# Side-chain changes in a nanobody against acyl carrier protein

The target is a bacterial acyl carrier protein.

Target sequence: MKKNEFLNAIEEILSIPKNTLLEDDILENFQDWDSIAFFELSVFIDREFNLKIKPEDIKKFIYVRDILNSVGFNDNY

Starting nanobody: EVQLVESGGGLVQPGGSLRLSCAASGFTFSDYSMSWVRQAPGKGLEWIGRISLTGRTYYNPSLQSLVTISRDNSKNTLYLQMNSLRAEDTATYYCAREPYYKNEGPPYWGQGTTVTVSS

The two are predicted to dock like this:
Amino acid sequence: MKKNEFLNAIEEILSIPKNTLLEDDILENFQDWDSIAFFELSVFIDREFNLKIKPEDIKKFIYVRDILNSVGFNDNY
Amino acid sequence: EVQLVESGGGLVQPGGSLRLSCAASGFTFSDYSMSWVRQAPGKGLEWIGRISLTGRTYYNPSLQSLVTISRDNSKNTLYLQMNSLRAEDTATYYCAREPYYKNEGPPYWGQGTTVTVSS
């Protein structure tokens, strides 16, 4: 899955228009960053990346980049 | 100017059905989640439900068997279908545009339309 496709899925979970997320956006500032979002993102990551990240751990992410890093979209190299 | 104008209210018999409309203008309707809220006379606000910009719906569990929220983005219109109406459903019904962020302040509200359920 490409990085922009993953960001678009996060935007749908958060009920915001496509291509509006920034990596340094604070997740808690979004109206829809809630228990539904944590479960939906957990299911999506398991399906698309074969990674088991529990909703209670997703709840602890602060920035959009924390979600990206959790699945390996760390582009520092 | 952002405007939300509710319509379709009126007097209806118990057991009847009613569809409310909310006409939106002054913003890109398809980019926003929308909700319905009601206020019975002398009572607080009661959340009815919400529809996301992609059409996903969420309902107050106590009302979900009685109501259906839909939208038509080509007409910039939000709908609330209500069935099996009872006297306790008498209220002013408001549509609201939800913000993207918690810090944007409260939702933008319409003026409301009054529904009276009476014999």
């Amino acid at each position: 899955m490409k990085k922009n496709e993953f960001l678009n899925a996060i935007e749908e979970i958060l009920s915001i228009p496509k291509n509006t997320l920034l990596e340094d956006d604070i997740l808690e500032n979004f109206q829809d960053w809630d228990s539904i979002a944590f479960f939906e993102l957990s299911v999506f990551i398991d399906r698309e990346f074969n990674l088991k990240i529990k909703p209670e751990d997703i709840k602890k992410f602060i920035y959009v980049r924390d979600i990206l890093n959790s699945v390996g979209f760390n582009d520092n190299y | 100017e952002v405007q939300l104008v509710e319509s379709g209210g009126g007097l209806v018999q118990p057991g009847g059905s009613l569809r409310l409309s909310c006409a939106a203008s002054g913003f890109t309707f398809s980019d926003y989640s929308m909700s319905w809220v009601r206020q019975a006379p002398g009572k607080g606000l009661e959340w009815i439900g919400r529809i996301s910009l992609t059409g996903r719906t969420y309902y107050n569990p106590s009302l979900q068997s009685l109501v259906t929220i839909s939208r038509d983005n080509s007409k910039n219109t939000l709908y609330l279908q209500m069935n099996s109406l009872r006297a306790e459903d008498t209220a002013t019904y408001y549509c609201a545009r939800e913000p993207y962020y918690k810090n944007e302040g409260p939702p933008y509200w319409g003026q409301g339309t009054t529904v009276t359920v009476s014999s």

All structures and binding effects described here are computed, not measured.

## 1. Tyr100 to Thr and Lys102 to Gln

Both changes are in the binder's CDR3 (numbering is sequential along each chain). Tyr100 rests against target Ile16 and Pro17 and shares a backbone hydrogen bond with Gln31. Lys102 forms a salt bridge with target Glu28, hydrogen bonds to the backbones of Glu28 and Asn29, and lies against Phe30 and Gln31.

The predicted result is a large loss of binding relative to the parent, the best design so far. No reliable pose emerges. Losing a ring and a charge could each hurt, but their effects cannot be separated here.

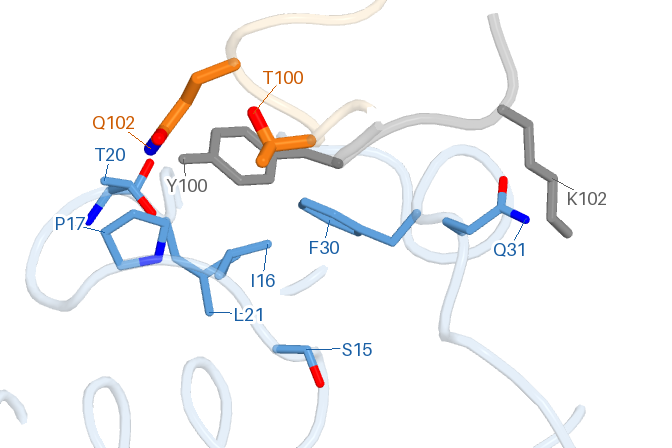
Tyr100 to Thr and Lys102 to Gln laid onto the parent's pose, with old side chains gray, new ones orange and target residues, including Ile16, Pro17, Phe30 and Gln31, blue. Only one of the repeated predictions is pictured each time, with dashes for its possible hydrogen bonds; the discussion ignores those that don't recur across predictions.

## 2. Tyr100 to Asn

This time only the ring over target Ile16 and Pro17 is replaced. The model expects diminished binding, and the parent stays. The variant cannot be placed with confidence, but a small polar amide is probably a poor cover for two nonpolar side chains.

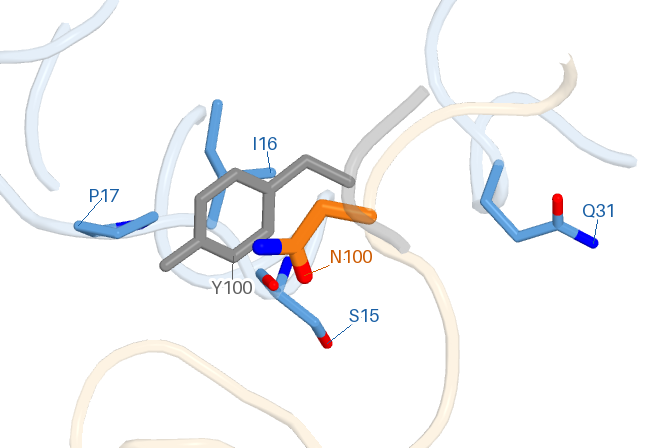
Tyr100 to Asn beside target Ser15, Ile16, Pro17 and Gln31.

## 3. Tyr58 to Leu and Pro99 to Tyr

Tyr58 in CDR2 contacts target Ile36, while Pro99 in CDR3 only grazes target Gln31. Predicted binding deteriorates sharply, leaving no dependable complex to inspect. Removing proline may loosen CDR3, and leucine may not reach Ile36, but neither change is tested alone.

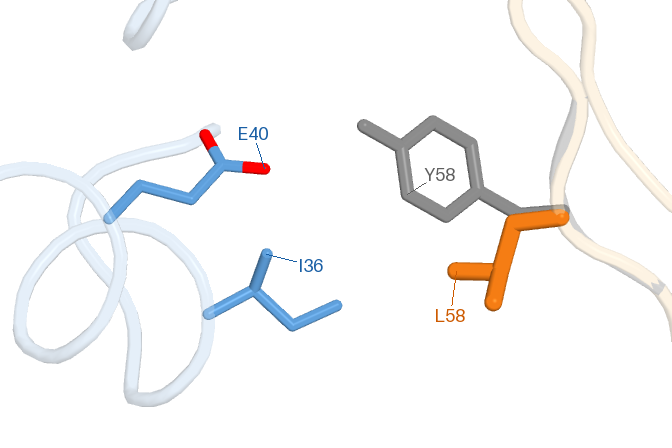
Tyr58 to Leu laid onto the parent's pose, near target Ile36 and Glu40.

## 4. Tyr100 to Trp and Asn103 to Ser

In CDR3, Tyr100 covers target Ile16 and Pro17, whereas Asn103 makes no lasting contact. This variant is predicted to bind more tightly than the parent, and both changes carry forward.

Trp100 keeps the same packing partners and the backbone bond to target Gln31. Ser103 hydrogen bonds to target Asn29 through both backbone and side chain, and binder Lys102 now also leans on Asn29. The larger ring may cover the nonpolar patch better, and the small serine may let the loop settle closer. The gain belongs to the pair.

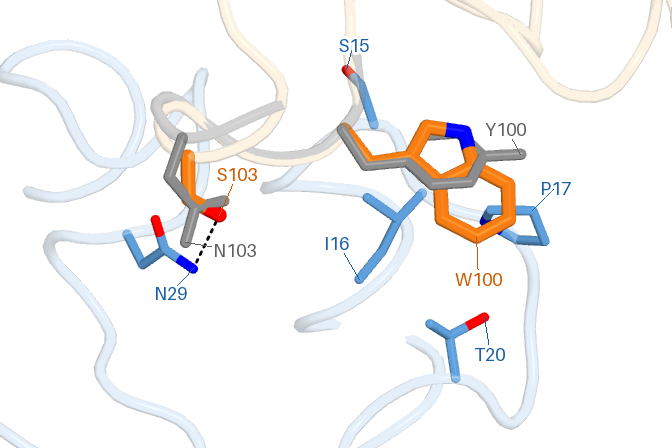
Tyr100 to Trp and Asn103 to Ser, with target Ile16, Pro17, Thr20 and Asn29.

## 5. Glu98 to Phe and Pro99 to Gln

These CDR3 neighbors both meet target Gln31, Glu98 only faintly and Pro99 by packing against it. The computed call is binding much weakened relative to the parent. Without a trustworthy pose, contacts cannot explain this. Since the two residues touch so little of the target, they may matter mainly for the loop's shape.

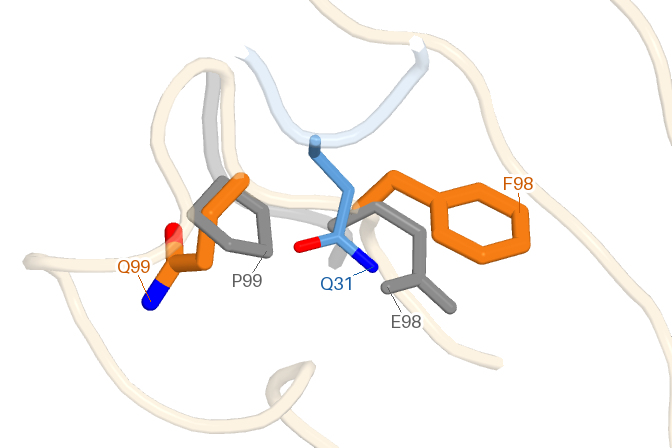
Glu98 to Phe and Pro99 to Gln next to target Gln31.

## 6. Tyr101 to Leu and Ser103 to Pro

Tyr101 in CDR3 lies against target Asn29 and Phe30, and Ser103 hydrogen bonds to that same Asn29. The prediction for this pair is a heavy loss, with no well-defined binding mode. Proline has neither a hydroxyl nor a backbone NH, and leucine lacks tyrosine's flat face, so either could undermine the hold on this target loop.

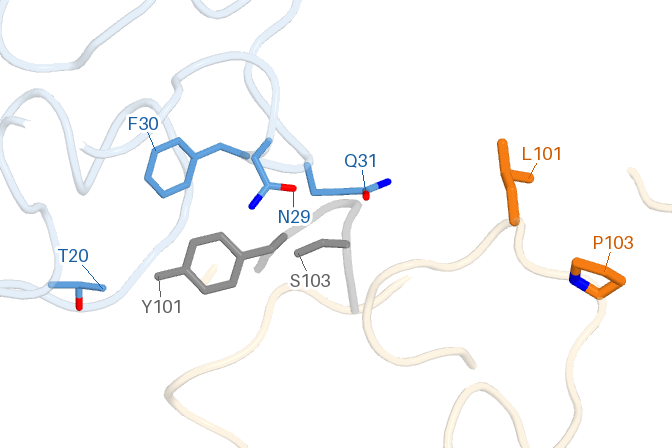
Tyr101 to Leu and Ser103 to Pro laid onto the parent's pose, with target Asn29, Phe30 and Gln31.

## 7. Arg56 to Leu

Arg56 in CDR2 forms a salt bridge with Glu40, on a target helix. With leucine there, the model expects greatly diminished binding and finds no convincing placement. Leucine is shorter and uncharged, so the likely cost is the salt bridge, perhaps compounded by putting a nonpolar group beside a carboxylate.

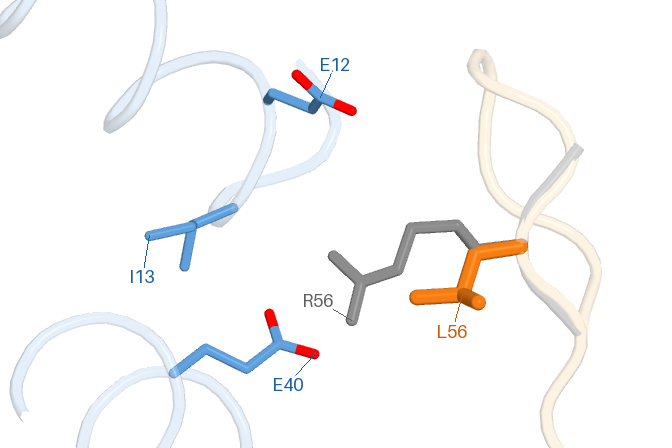
Arg56 to Leu laid onto the parent's pose, near target Glu12, Ile13 and Glu40.

## 8. Arg56 to His and Lys102 to His

Binder Arg56 and Lys102 pair with target Glu40 and Glu28, respectively. Modelled binding deteriorates severely, and the pose becomes uncertain. Histidine is sometimes grouped with the basic residues, but it is short and mostly uncharged at neutral pH, so it probably sustains neither salt bridge.

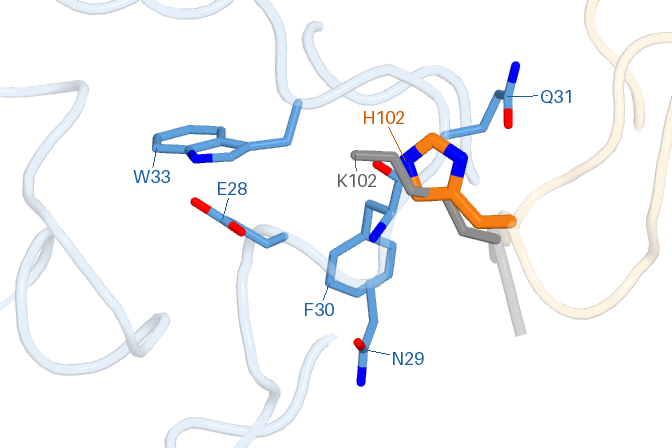
Lys102 to His among target Glu28, Asn29, Phe30, Gln31 and Trp33.

## 9. Ser103 to Thr

This change adds a methyl group to the CDR3 serine that hydrogen bonds to target Asn29. The variant is predicted to bind less tightly than the parent.

Thr103 holds no steady contact, and binder Lys102 loses its packing against Asn29. The hydroxyl is still available, which suggests that threonine's branching disturbs the local fit or backbone conformation.

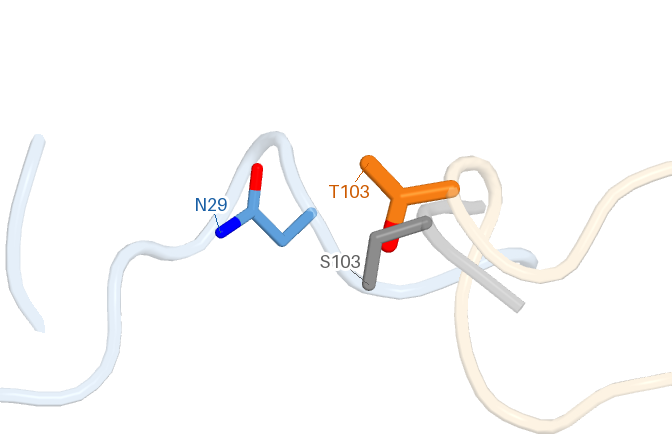
Ser103 to Thr beside target Asn29.

## 10. Lys102 to Thr

Binder Lys102 runs along the target from Glu28 to Gln31, combining a salt bridge, hydrogen bonds and packing. The computed outcome is a large loss, with no reliable structure. This single change shows that the position matters in its own right. Threonine presumably lacks both the length to span that stretch and the charge to pair with Glu28.

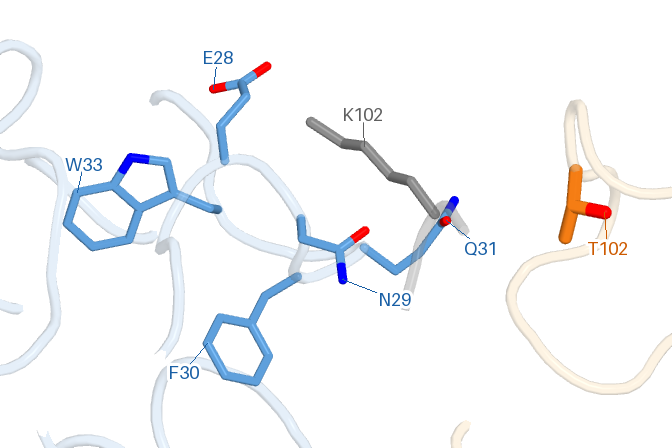
Lys102 to Thr laid onto the parent's pose, with target Glu28 through Gln31 and Trp33.

## 11. Pro99 to Leu and Lys102 to Tyr

Binder Pro99 and Lys102 both touch target Gln31, and the lysine also engages Glu28, Asn29 and Phe30. The model expects far poorer binding and settles on no clear pose. Given variant 10, removing the lysine could be enough to account for this, so the effect of Leu99 remains unknown.

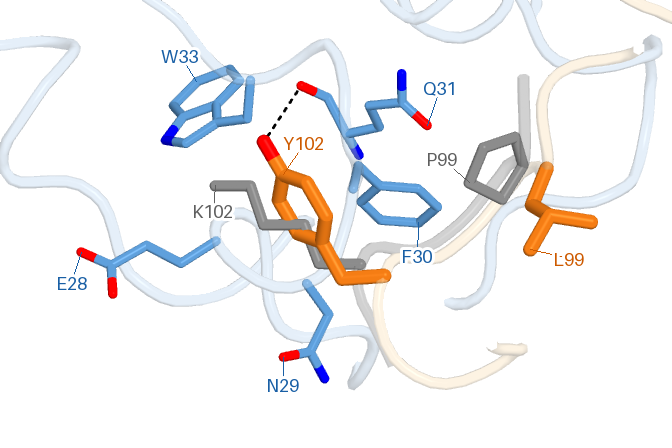
Pro99 to Leu and Lys102 to Tyr near target Glu28, Asn29, Phe30 and Gln31.

## 12. Glu98 to Tyr

Glu98, at the start of CDR3, merely brushes target Gln31. Predicted binding falls steeply, and the complex is poorly defined. So faint a contact does not explain the drop. Glu98 may support the loop's conformation, or an aromatic ring may not fit here, and either would be consistent with variant 5.

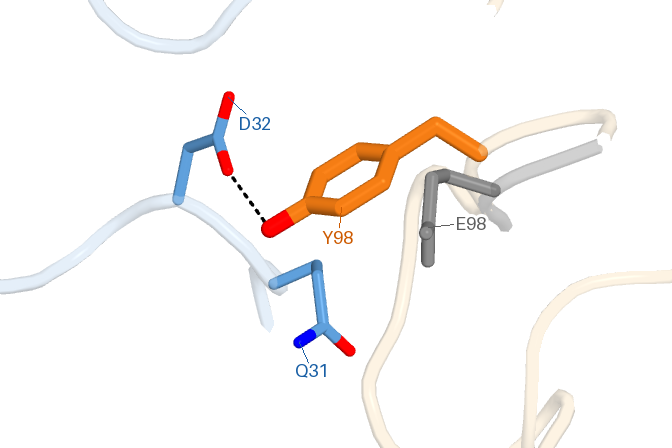
Glu98 to Tyr beside target Gln31 and Asp32.

## 13. Asp31 to Trp and Arg56 to Gln

The binder's Asp31, in CDR1, sits against target Pro17, and its Arg56 pairs with target Glu40. This variant is predicted to bind much less tightly than the parent, and its new contacts cannot be read with confidence. Neutral glutamine cannot keep the salt bridge, a plausible cause in light of variant 7. Trp31 cannot be judged separately.

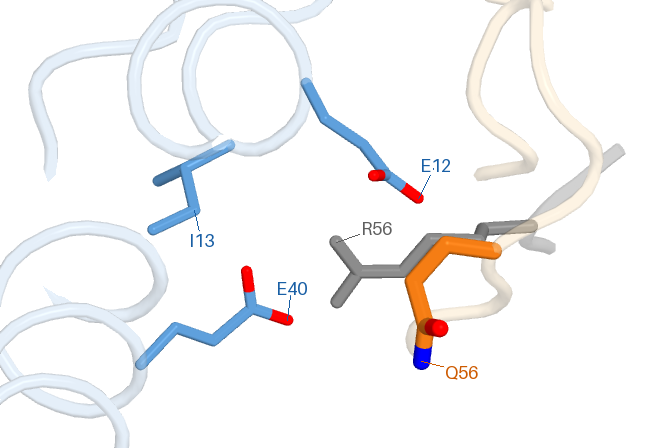
Arg56 to Gln with target Glu12, Ile13 and Glu40.

## 14. Ser103 to Arg

A long, charged side chain replaces the binder serine that bonds to target Asn29. The computed call is binding greatly weakened relative to the parent.

Arg103 hardly contacts Asn29, and binder Pro99 no longer packs against target Gln31. Binder Arg56 gains a hydrogen bond to the backbone of target Ile13, evidently without compensating. The likely explanation is that position 103 has little room, so extra bulk shifts the loop.

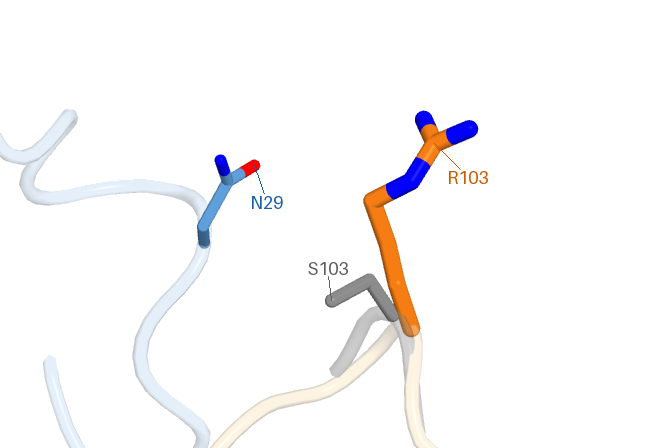
Ser103 to Arg next to target Asn29.

## 15. Thr54 to Tyr

Thr54 in CDR2 has only a glancing contact with target Glu12. The predicted result is a gain, and this variant becomes the parent.

Tyr54 packs against target Glu12 and Ile16 and hydrogen bonds to the backbones of Ile16 and Lys18. Binder Arg50 also picks up a hydrogen bond to target Ser15. Tyrosine seems to suit the site because its ring covers surface that threonine cannot reach, while its hydroxyl can meet exposed backbone groups in the target loop.

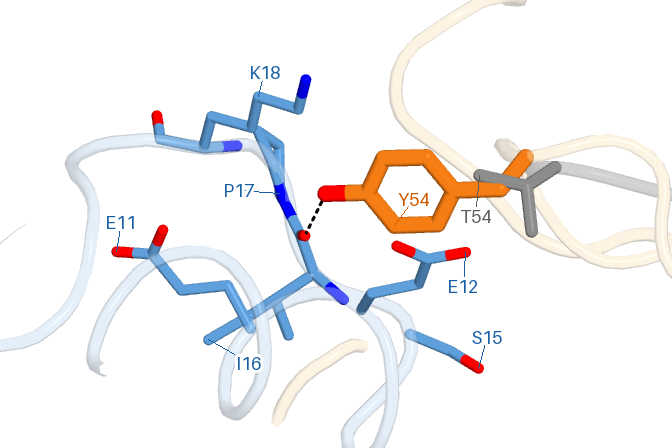
Thr54 to Tyr among target Glu12, Ser15, Ile16, Pro17 and Lys18.

## 16. Leu53 to Phe

Leu53 in CDR2 nestles against target Ser15, Ile16 and Pro17. With phenylalanine, the model expects sharply diminished binding and gives no dependable pose. Both residues are hydrophobic, so shape is the probable issue: a wider, rigid ring may not fit where leucine already packs.

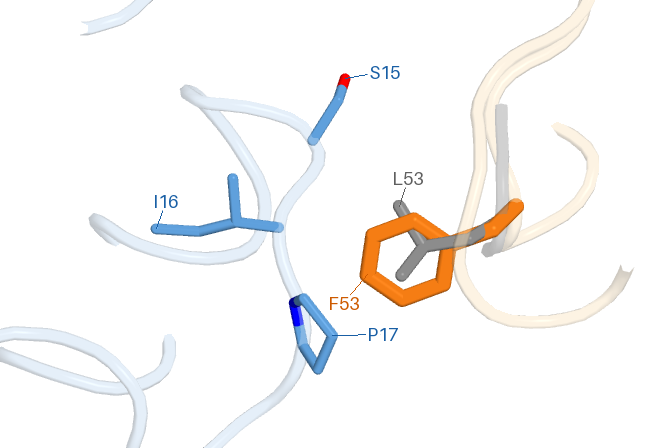
Leu53 to Phe beside target Ser15, Ile16 and Pro17.

## 17. Trp100 to Ala

Binder Trp100 covers target Ile16 and Pro17 and makes a backbone hydrogen bond with Gln31. Modelled binding deteriorates, so tryptophan stays.

Ala100 keeps the backbone bond but loses the packing. Together with variant 2, this suggests that the ring adds useful nonpolar contact on top of what the backbone provides.

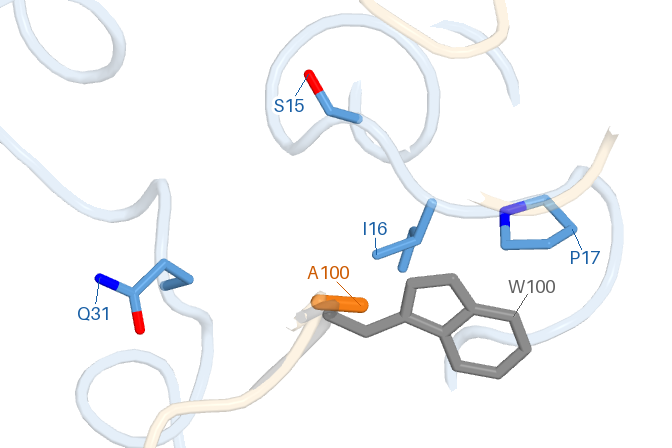
Trp100 to Ala with target Ser15, Ile16, Pro17 and Gln31.

## 18. Tyr54 to Pro

Binder Tyr54 lies on target Glu12 and Ile16 and bonds to the backbones of Ile16 and Lys18. The proline variant is predicted to bind far less tightly than the parent.

Pro54 retains only the Glu12 contact. Binder Arg50 loses its bond to target Ser15, although binder Tyr58 regains contact with target Ile36. The missing ring and hydrogen bonds probably explain much of the loss, and proline may also distort CDR2.

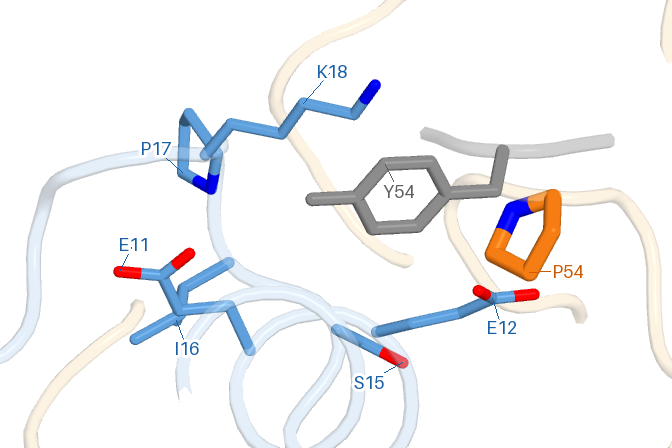
Tyr54 to Pro near target Glu12, Ser15, Ile16 and Lys18.

## The best design and what this target wants

The best design is variant 15, which carries Thr54 to Tyr, Tyr100 to Trp and Asn103 to Ser. It is predicted to bind far better than the start, and its interface is modelled with confidence.

Final sequence: EVQLVESGGGLVQPGGSLRLSCAASGFTFSDYSMSWVRQAPGKGLEWIGRISLYGRTYYNPSLQSLVTISRDNSKNTLYLQMNSLRAEDTATYYCAREPWYKSEGPPYWGQGTTVTVSS

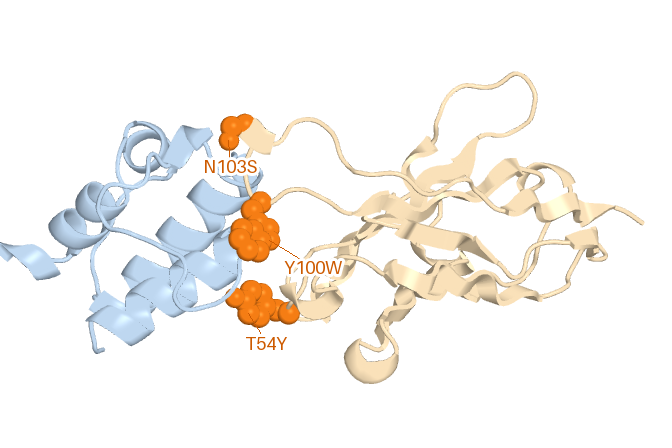
The whole final complex, with the target pale blue, the binder pale orange and the side chains that differ from the start as orange spheres.

The predictions favor a binder that covers target Ile16 and Pro17 with well-fitted nonpolar groups: leucine at 53, an aromatic ring at 100, and tyrosine at 54, which also bonds to the target backbone. Along target Glu28 to Gln31, they favor a CDR3 that pairs backbone with backbone, with lysine at 102 and a small serine at 103. Binder Pro99 and Tyr101 pack here too, though neither is changed alone.

Long, positively charged side chains appear to suit the target's acidic residues. Binder Arg56 pairs with Glu40, Lys102 with Glu28, and the untested Arg50 with Asp32.

The predictions argue against removing the charge at binder position 56 or 102, shrinking 100, enlarging 103, or placing proline at 54. Added aromatic bulk is favored at 54, where it reaches new target surface, but disfavored at 53 and 98.